Shaping a minibinder to a PPOX class oxidoreductase

The surface this binder covers combines a helical stretch rich in leucine, methionine and other hydrophobic residues with neighbouring strands and loops that carry many charges. It belongs to a PPOX class F420-dependent oxidoreductase from an Actinomycetota bacterium. The binder has 63 residues, forming two helices and a long tail.

Target sequence: MIIDDLAAGKYISLATFKKDGTRVATPVWVTREGDHLYVITEANSGKAKRLRNSPRAQVAACDMRGTVTGEVVDAEAVLLDAQGTKEVVARVDAKYGLMAKVFGLRGKIAGLMGKAPEQVGIRISLQPQ

Starting binder: DPDFNEEEVYRRMEEAAQRIIELEKRADAGDKEAEAELIREMEAFMAAVDEYNPGFRLDADDD

Modelled complex:
């Protein structure tokens, strides 16, 4: 199943769209819960801004640098509230171990590194194929 | 990057993550030298994230 393939690796390419239709694709960590994929990003990221404007998205399996390795699938992506974000963070921590733990430390040492990044979860629903 | 090896990059980043976690423990215990090193290691770690995955956490583009 396509959702199985998308959730199996470390990264998916998440494409979001500017108001003028420009496609912006970036590799992101991915988790699965039920029939949805879940991603964490910074709340002030370009992808979060674009998703506030439009839930249109596309996803594909990719490598660390974002080179697509599988089929591109149309999707909708929506930002989650604080509780939903917390749940995605927990799933990301479970899947990505030490790497995720280091991202979590950014907030704890924010006074040492400047402003702490706020995170937001994204729920991705694949469109019918 | 002509000799990109994702497995090796990931392994090096995991080693850096291990060092950061240990430095954080020492910084919490009051070691100021560890605290300074923690900042440098975290900056290097995030720079590596940006280099190999430039859109992962930030893109400055705004419509």
């Amino acid at each position: 199943m396509i959702i199985d393939d998308l959730a199996a690796g470390k990264y998916i390419s998440l494409a979001t769209f500017k108001k003028d239709g420009t496609r912006v694709a970036t590799p992101v960590w991915v988790t699965r819960e039920g029939d949805h994929l879940y991603v964490i990003t910074e709340a002030n990221s370009g992808k979060a801004k674009r998703l506030r404007n439009s839930p249109r998205a596309q996803v594909a399996a990719c490598d660390m640098r974002g080179t697509v390795t599988g089929e591109v699938v149309d999707a909708e992506a929506v930002l989650l509230d604080a509780q939903g974000t917390k749940e995605v963070v927990a799933r990301v921590d479970a899947k990505y171990g030490l790497m995720a733990k280091v991202f979590g430390l950014r907030g704890k040492i924010a006074g040492l590194m400047g402003k702490a990044p706020e995170q937001v979860g994204i729920r991705i629903s694949l469109q019918p194929q | 990057d002509p000799d990109f090896n994702e497995e090796e990059v990931y392994r090096r980043m995991e080693e850096a993550a291990q060092r950061i976690i240990e430095l954080e423990k020492r910084a919490d215990a009051g070691d100021k030298e560890a605290e300074a090193e923690l900042i440098r290691e975290m900056e290097a770690f995030m720079a590596a994230v940006d280099e190999y995955n430039p859109g992962f956490r930030l893109d400055a583009d705004d419509d």

Every structure and outcome here comes from computational prediction, and nothing was measured in a lab. Each mutant is built on the running best, initially the starting binder, and compared with it. Swaps always name binder residues.

1. Q: What does Asn53→Leu do, just after the second helix? A: It is predicted to be deleterious and is dropped. Asparagine hydrogen-bonds to the backbone of target Met64, whereas leucine can only lean against that residue. The tail also loses salt bridges to target Glu42 and Arg50, suggesting that the polar link helps position it.

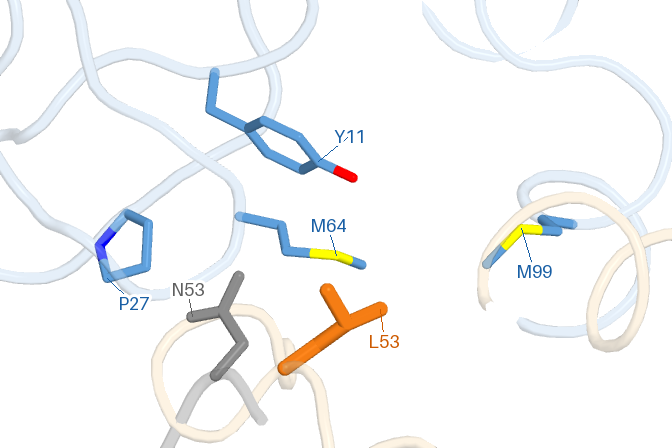
Asn53→Leu near target Tyr11, Pro27, Met64 and Met99, with the old side chain gray, the new one orange and target residues blue. These views use one predicted model apiece and draw its polar contacts as dashes; a bond that most other predictions lack is treated as absent in the text.

2. Q: How does Asp59→Asn, in the tail, fare? A: Predicted binding is unchanged, so aspartate stays. Aspartate hydrogen-bonds to target Gly46 and pairs with target Arg50, while uncharged asparagine only brushes the surface. The contacts do not explain why this loss is tolerated.

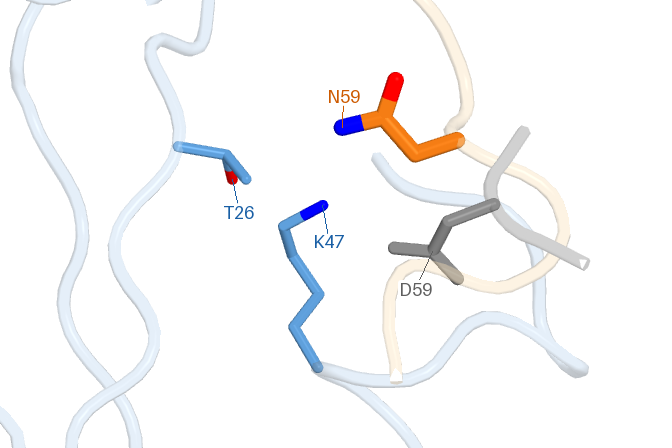
Asp59→Asn near target Thr26 and Lys47, with the old binder laid onto the new pose.

3. Q: What follows from Phe45→Gly/Asp63→Glu, in the second helix and at the tail's tip? A: Predicted binding is greatly reduced, and both swaps are discarded. Phenylalanine rests against target Met99 and Val102, where glycine makes no lasting contact. Glutamate still touches target Lys18, as aspartate did. Losing a large hydrophobic side chain from a helix is the likelier cause, though neither swap is tested alone.

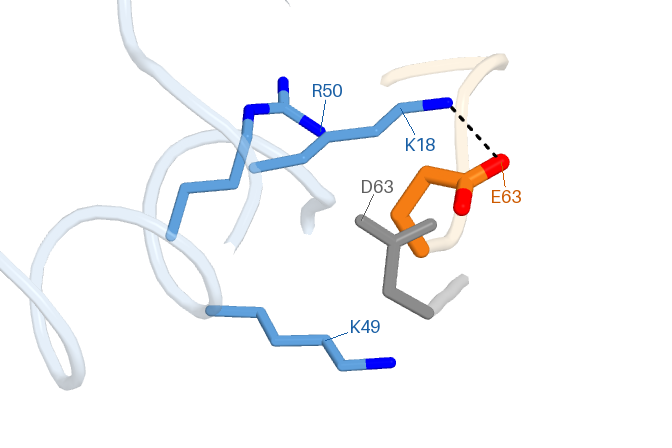
Asp63→Glu near target Lys18, Lys49 and Arg50, with the old binder laid onto the new pose.

4. Q: What about Glu14→Gly, in the first helix? A: The swap is predicted to be strongly deleterious and is not kept. Glutamate lies against target Met99, but glycine merely grazes target Leu98, and binder Tyr10 and Ile21 lose contacts too. Glycine probably both removes useful surface and loosens the helix.

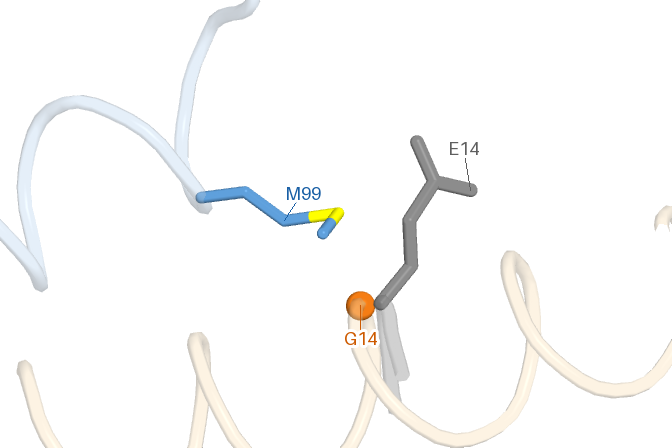
Glu14→Gly beside target Met99.

5. Q: Farther along that helix, what does Glu24→Tyr bring? A: Predicted binding is improved, making this mutant the running best. Glutamate touches target Leu105 and forms a salt bridge with target Lys108. Tyrosine touches both and also reaches target Ile109. Covering this hydrophobic patch with a ring appears to outweigh the lost salt bridges from binder positions 24 and 28 to that lysine.

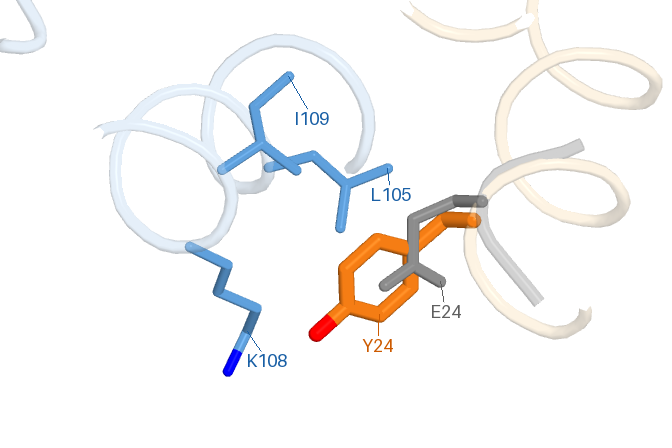
Glu24→Tyr with target Leu105, Lys108 and Ile109.

6. Q: Does Asp62→Leu, near the tail's end, matter? A: It is predicted to be neutral and is left out. In the running best, aspartate only skims target Lys18, and leucine is just as loosely associated with target Gly46. With so little contact, the side chain's chemistry probably counts for little.

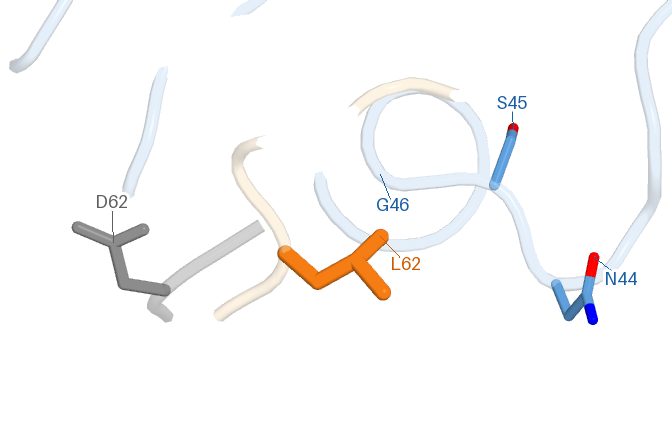
Asp62→Leu near target Asn44, Ser45 and Gly46, with the old binder laid onto the new pose.

7. Q: How does the tail respond to Arg57→Met? A: Predicted binding is unchanged, and arginine remains. Arginine pairs with target Glu42 but also lies near the like charge of target Arg106. Methionine gives up both the attraction and the repulsion, and touches target Glu42 and Phe103. These effects may roughly cancel.

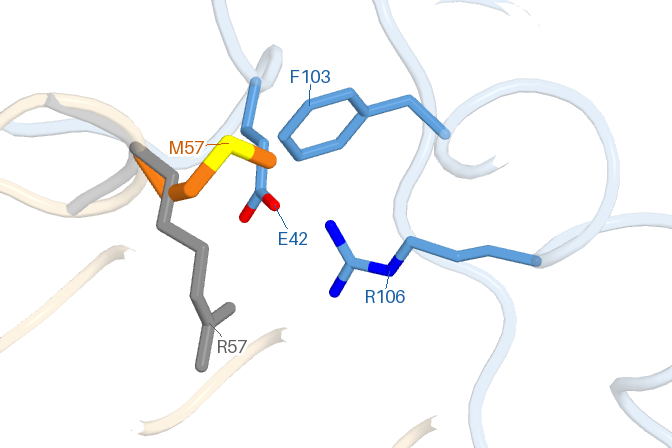
Arg57→Met with target Glu42, Phe103 and Arg106.

8. Q: Back in the first helix, what is the effect of Tyr24→Phe? A: The predicted effect is neutral, so tyrosine is retained. Phenylalanine meets the same target residues, Leu105, Lys108 and Ile109. The ring therefore seems to do the work, with little help from the hydroxyl.

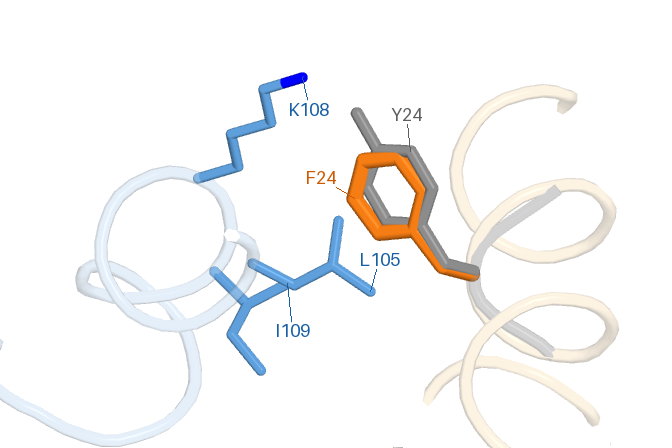
Tyr24→Phe with target Leu105, Lys108 and Ile109.

9. Q: What happens with Phe4→Tyr/Arg57→Glu, in the opening loop and the tail? A: Predicted binding is reduced, and neither swap is adopted. Tyrosine keeps phenylalanine's contact with target Arg65 but loses target Met64. Glutamate gives up the salt bridge to target Glu42, while its backbone hydrogen-bonds to target Lys47. Since methionine is tolerated at 57, the missing bridge alone is an unlikely cause. An acid near target Glu42 or the change at position 4 could be responsible.

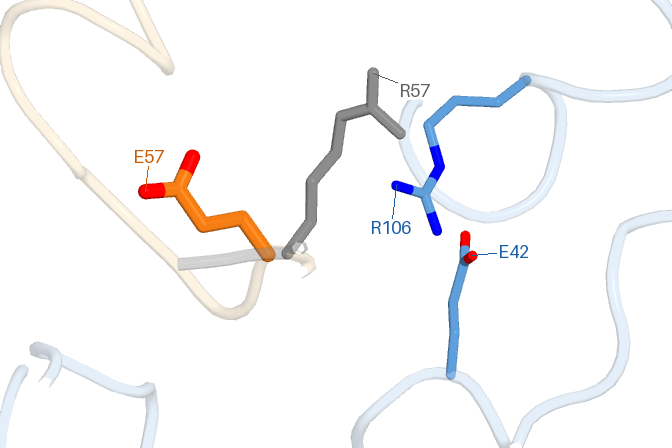
Arg57→Glu near target Glu42 and Arg106.

10. Q: And Phe4→Leu/Asp63→Gln, at opposite ends of the binder? A: This pair is predicted to be strongly deleterious and is set aside. Leucine loses the ring's contact with target Met64 and hardly reaches target Arg65. Glutamine stays by target Lys18 but loses the contact and backbone hydrogen bond with target Lys49. Binder Phe56 also slips from target Tyr11 and Val28. The blame cannot be assigned to either swap.

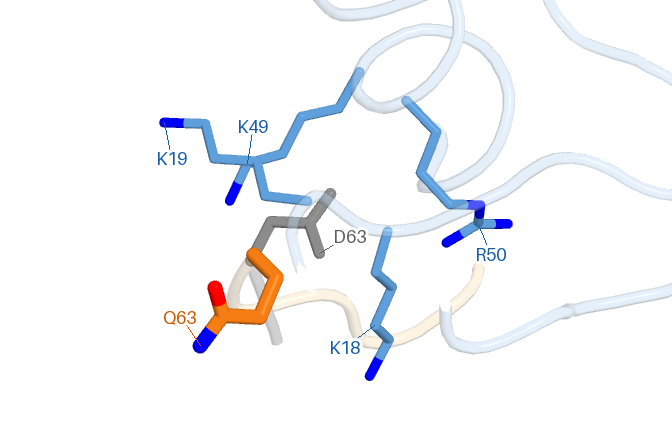
Asp63→Gln near target Lys18, Lys19, Lys49 and Arg50.

11. Q: What comes of Val9→Trp/Asp63→Leu, in the first helix and at the tail's tip? A: Predicted binding is unchanged, and the running best stands. Tryptophan keeps valine's contact with target Met64 and extends to target Met99, while leucine lets go of target Lys18 and Lys49. A gain may offset a loss, or the tip may matter little, which would point to position 4 in the previous mutant.

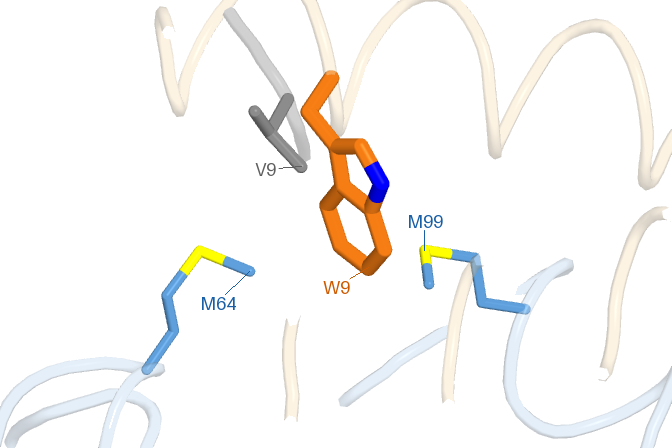
Val9→Trp with target Met64 and Met99.

12. Q: With a swap in each helix, how does Ala17→Val/Glu35→Gln do? A: Predicted binding is sharply reduced, and the mutant is abandoned. Alanine sits against target Leu98 and glutamate against target Leu112, but the mutant cannot be placed reliably, so its contacts are unknown. Branched valine might crowd a tight spot or strain the helix, although glutamine cannot be ruled out.

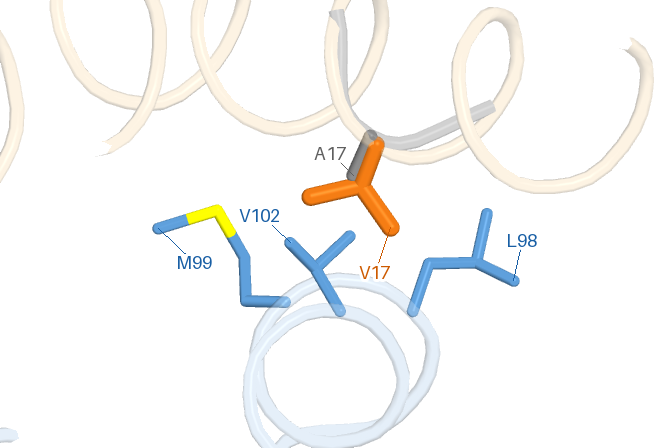
Ala17→Val near target Leu98, Met99 and Val102, with the mutant laid onto the earlier design's pose.

13. Q: What does Met46→Phe do in the second helix? A: It is predicted to be beneficial and joins Tyr24 in the running best. Methionine touches target Phe103 and Arg106. Phenylalanine keeps both and adds target Val102. A broad, rigid ring plausibly fills this largely hydrophobic surface better than a slender, flexible chain.

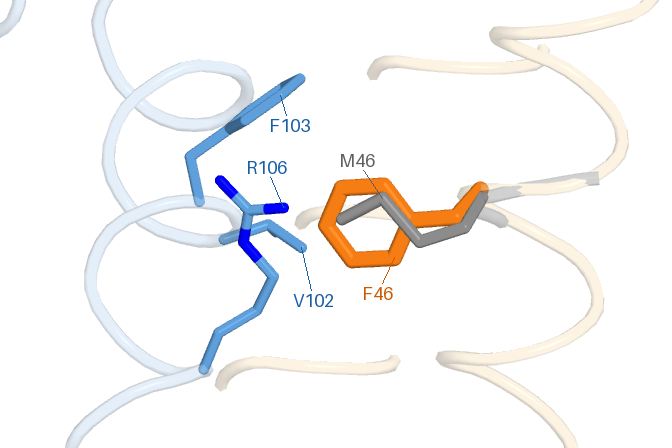
Met46→Phe with target Val102, Phe103 and Arg106.

14. Q: What is the result of Arg57→Met/Leu58→Ser, side by side in the tail? A: Together they are predicted to be neutral and are passed over. Methionine again trades arginine's charge interactions for contact with target Phe103. Leucine at 58 only brushes target Ser45, and serine makes similarly faint contact with it and target Glu42, so little seems to be at stake.

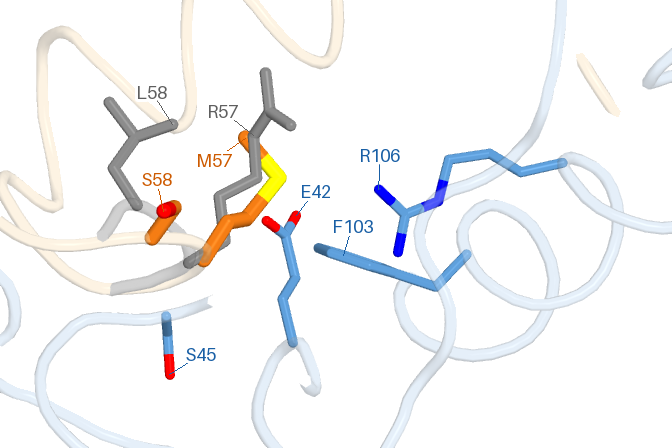
Arg57→Met/Leu58→Ser near target Glu42, Ser45, Phe103 and Arg106.

15. Q: How about Asn53→Ser/Leu58→Ser, both in the tail? A: Predicted binding is improved, and both serines enter the running best. Ser53 keeps the hydrogen bond to the backbone of target Met64 while shedding asparagine's other contacts there and with target Tyr11. Binder Tyr10 now reaches that tyrosine, and Ser58 remains peripheral. A smaller polar residue at 53 may let its neighbours settle, but neither swap is isolated.

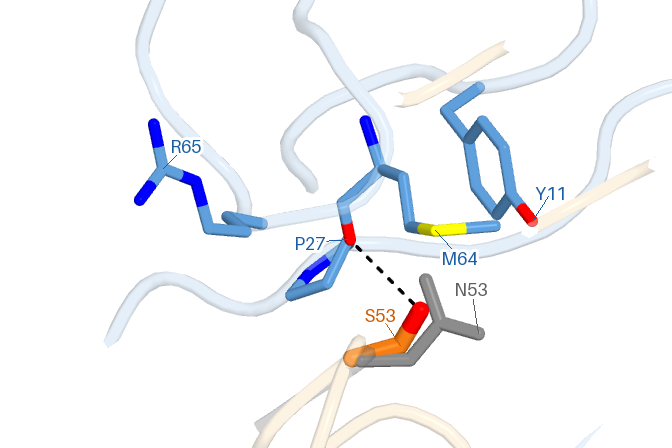
Asn53→Ser near target Tyr11, Pro27, Met64 and Arg65.

16. Q: Staying in the tail, what does Ser58→Pro do? A: The swap is predicted to be deleterious, so serine stays. Serine only skims target Glu42, Asn44 and Ser45. Proline's backbone gains a hydrogen bond to target Thr41, and the tail's end forms salt bridges with target Arg50, but binder Gly55 and Asp59 lose contacts with target Lys47 and Thr26. The rigid ring may force a less suitable path on the tail.

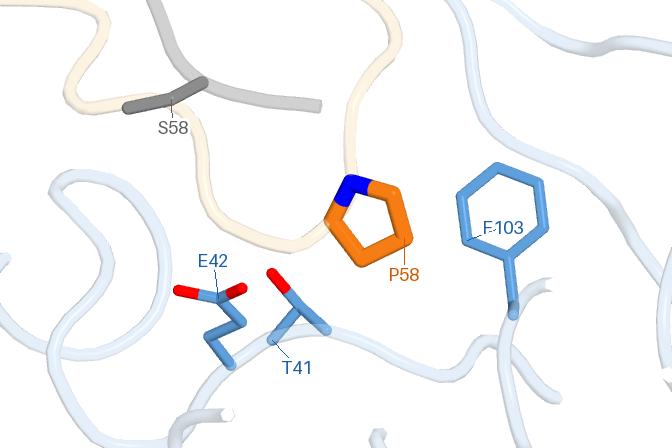
Ser58→Pro near target Thr41, Glu42 and Phe103, with the old binder laid onto the new pose.

17. Q: On this running best, how does Asp62→Leu behave? A: Once more predicted binding is unchanged, and aspartate is kept. Leucine exchanges a glancing contact with target Lys18 for a firmer one with target Val24, while binder Ala60 and Asp61 lose polar links to target Arg50 and Lys49. The tail's end seems able to rearrange at little net cost.

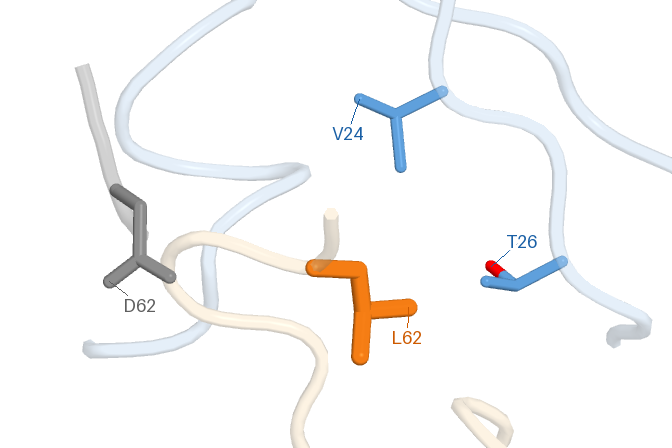
Asp62→Leu near target Val24 and Thr26, with the old binder laid onto the new pose.

18. Q: In the second helix, what follows from Phe46→Leu? A: Predicted binding is reduced, and phenylalanine stays. Like the original methionine, leucine touches target Phe103 and Arg106 but misses target Val102. Binder Met42 also loses target Ile109 and Met113. Hydrophobicity alone appears insufficient here without the ring's reach.

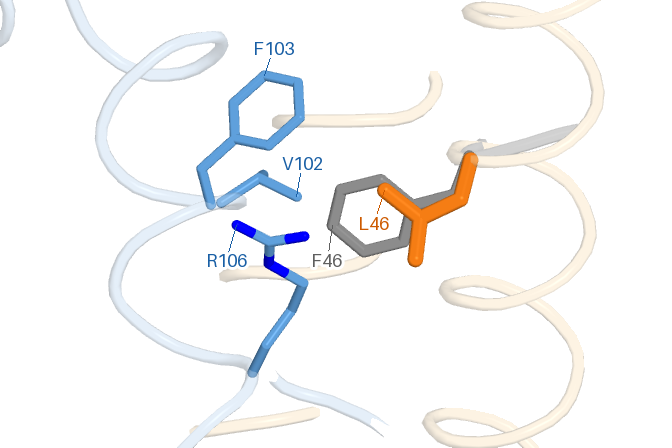
Phe46→Leu with target Val102, Phe103 and Arg106.

The overall best is mutant 15, which carries Glu24→Tyr/Met46→Phe/Asn53→Ser/Leu58→Ser. Its predicted binding is greatly improved over the start, and its interface is modelled with confidence.

Final binder: DPDFNEEEVYRRMEEAAQRIIELYKRADAGDKEAEAELIREMEAFFAAVDEYSPGFRSDADDD

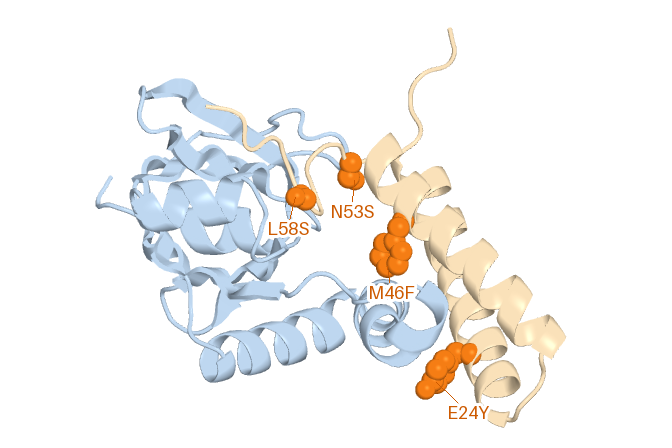
The final complex, with the target pale blue, the binder pale orange and side chains that differ from the start as orange spheres.

The predictions favor a binder whose helices cover the target's hydrophobic stretch from Leu98 to Met113. That means an aromatic ring at binder position 24, against target Leu105 and Ile109, and phenylalanine at 46, spanning target Val102, Phe103 and Arg106. They also favor avoiding glycine at binder position 14, beside target Met99. Binder Phe4, Ala17 and Phe45 look worth preserving, though that evidence comes only from paired swaps. Binder Tyr10, Ile21, Met42 and Phe56 make broad contact but are untested.

In the tail, the predictions favor a small polar residue at 53 that can hydrogen-bond to the backbone of target Met64. Leucine there and proline at 58 are best avoided, as perhaps is an acid at 57. Individual charges at binder positions 57, 59 and 62 appear replaceable, so on this target well-fitted hydrophobic contact is predicted to count for more than those salt bridges and charged contacts.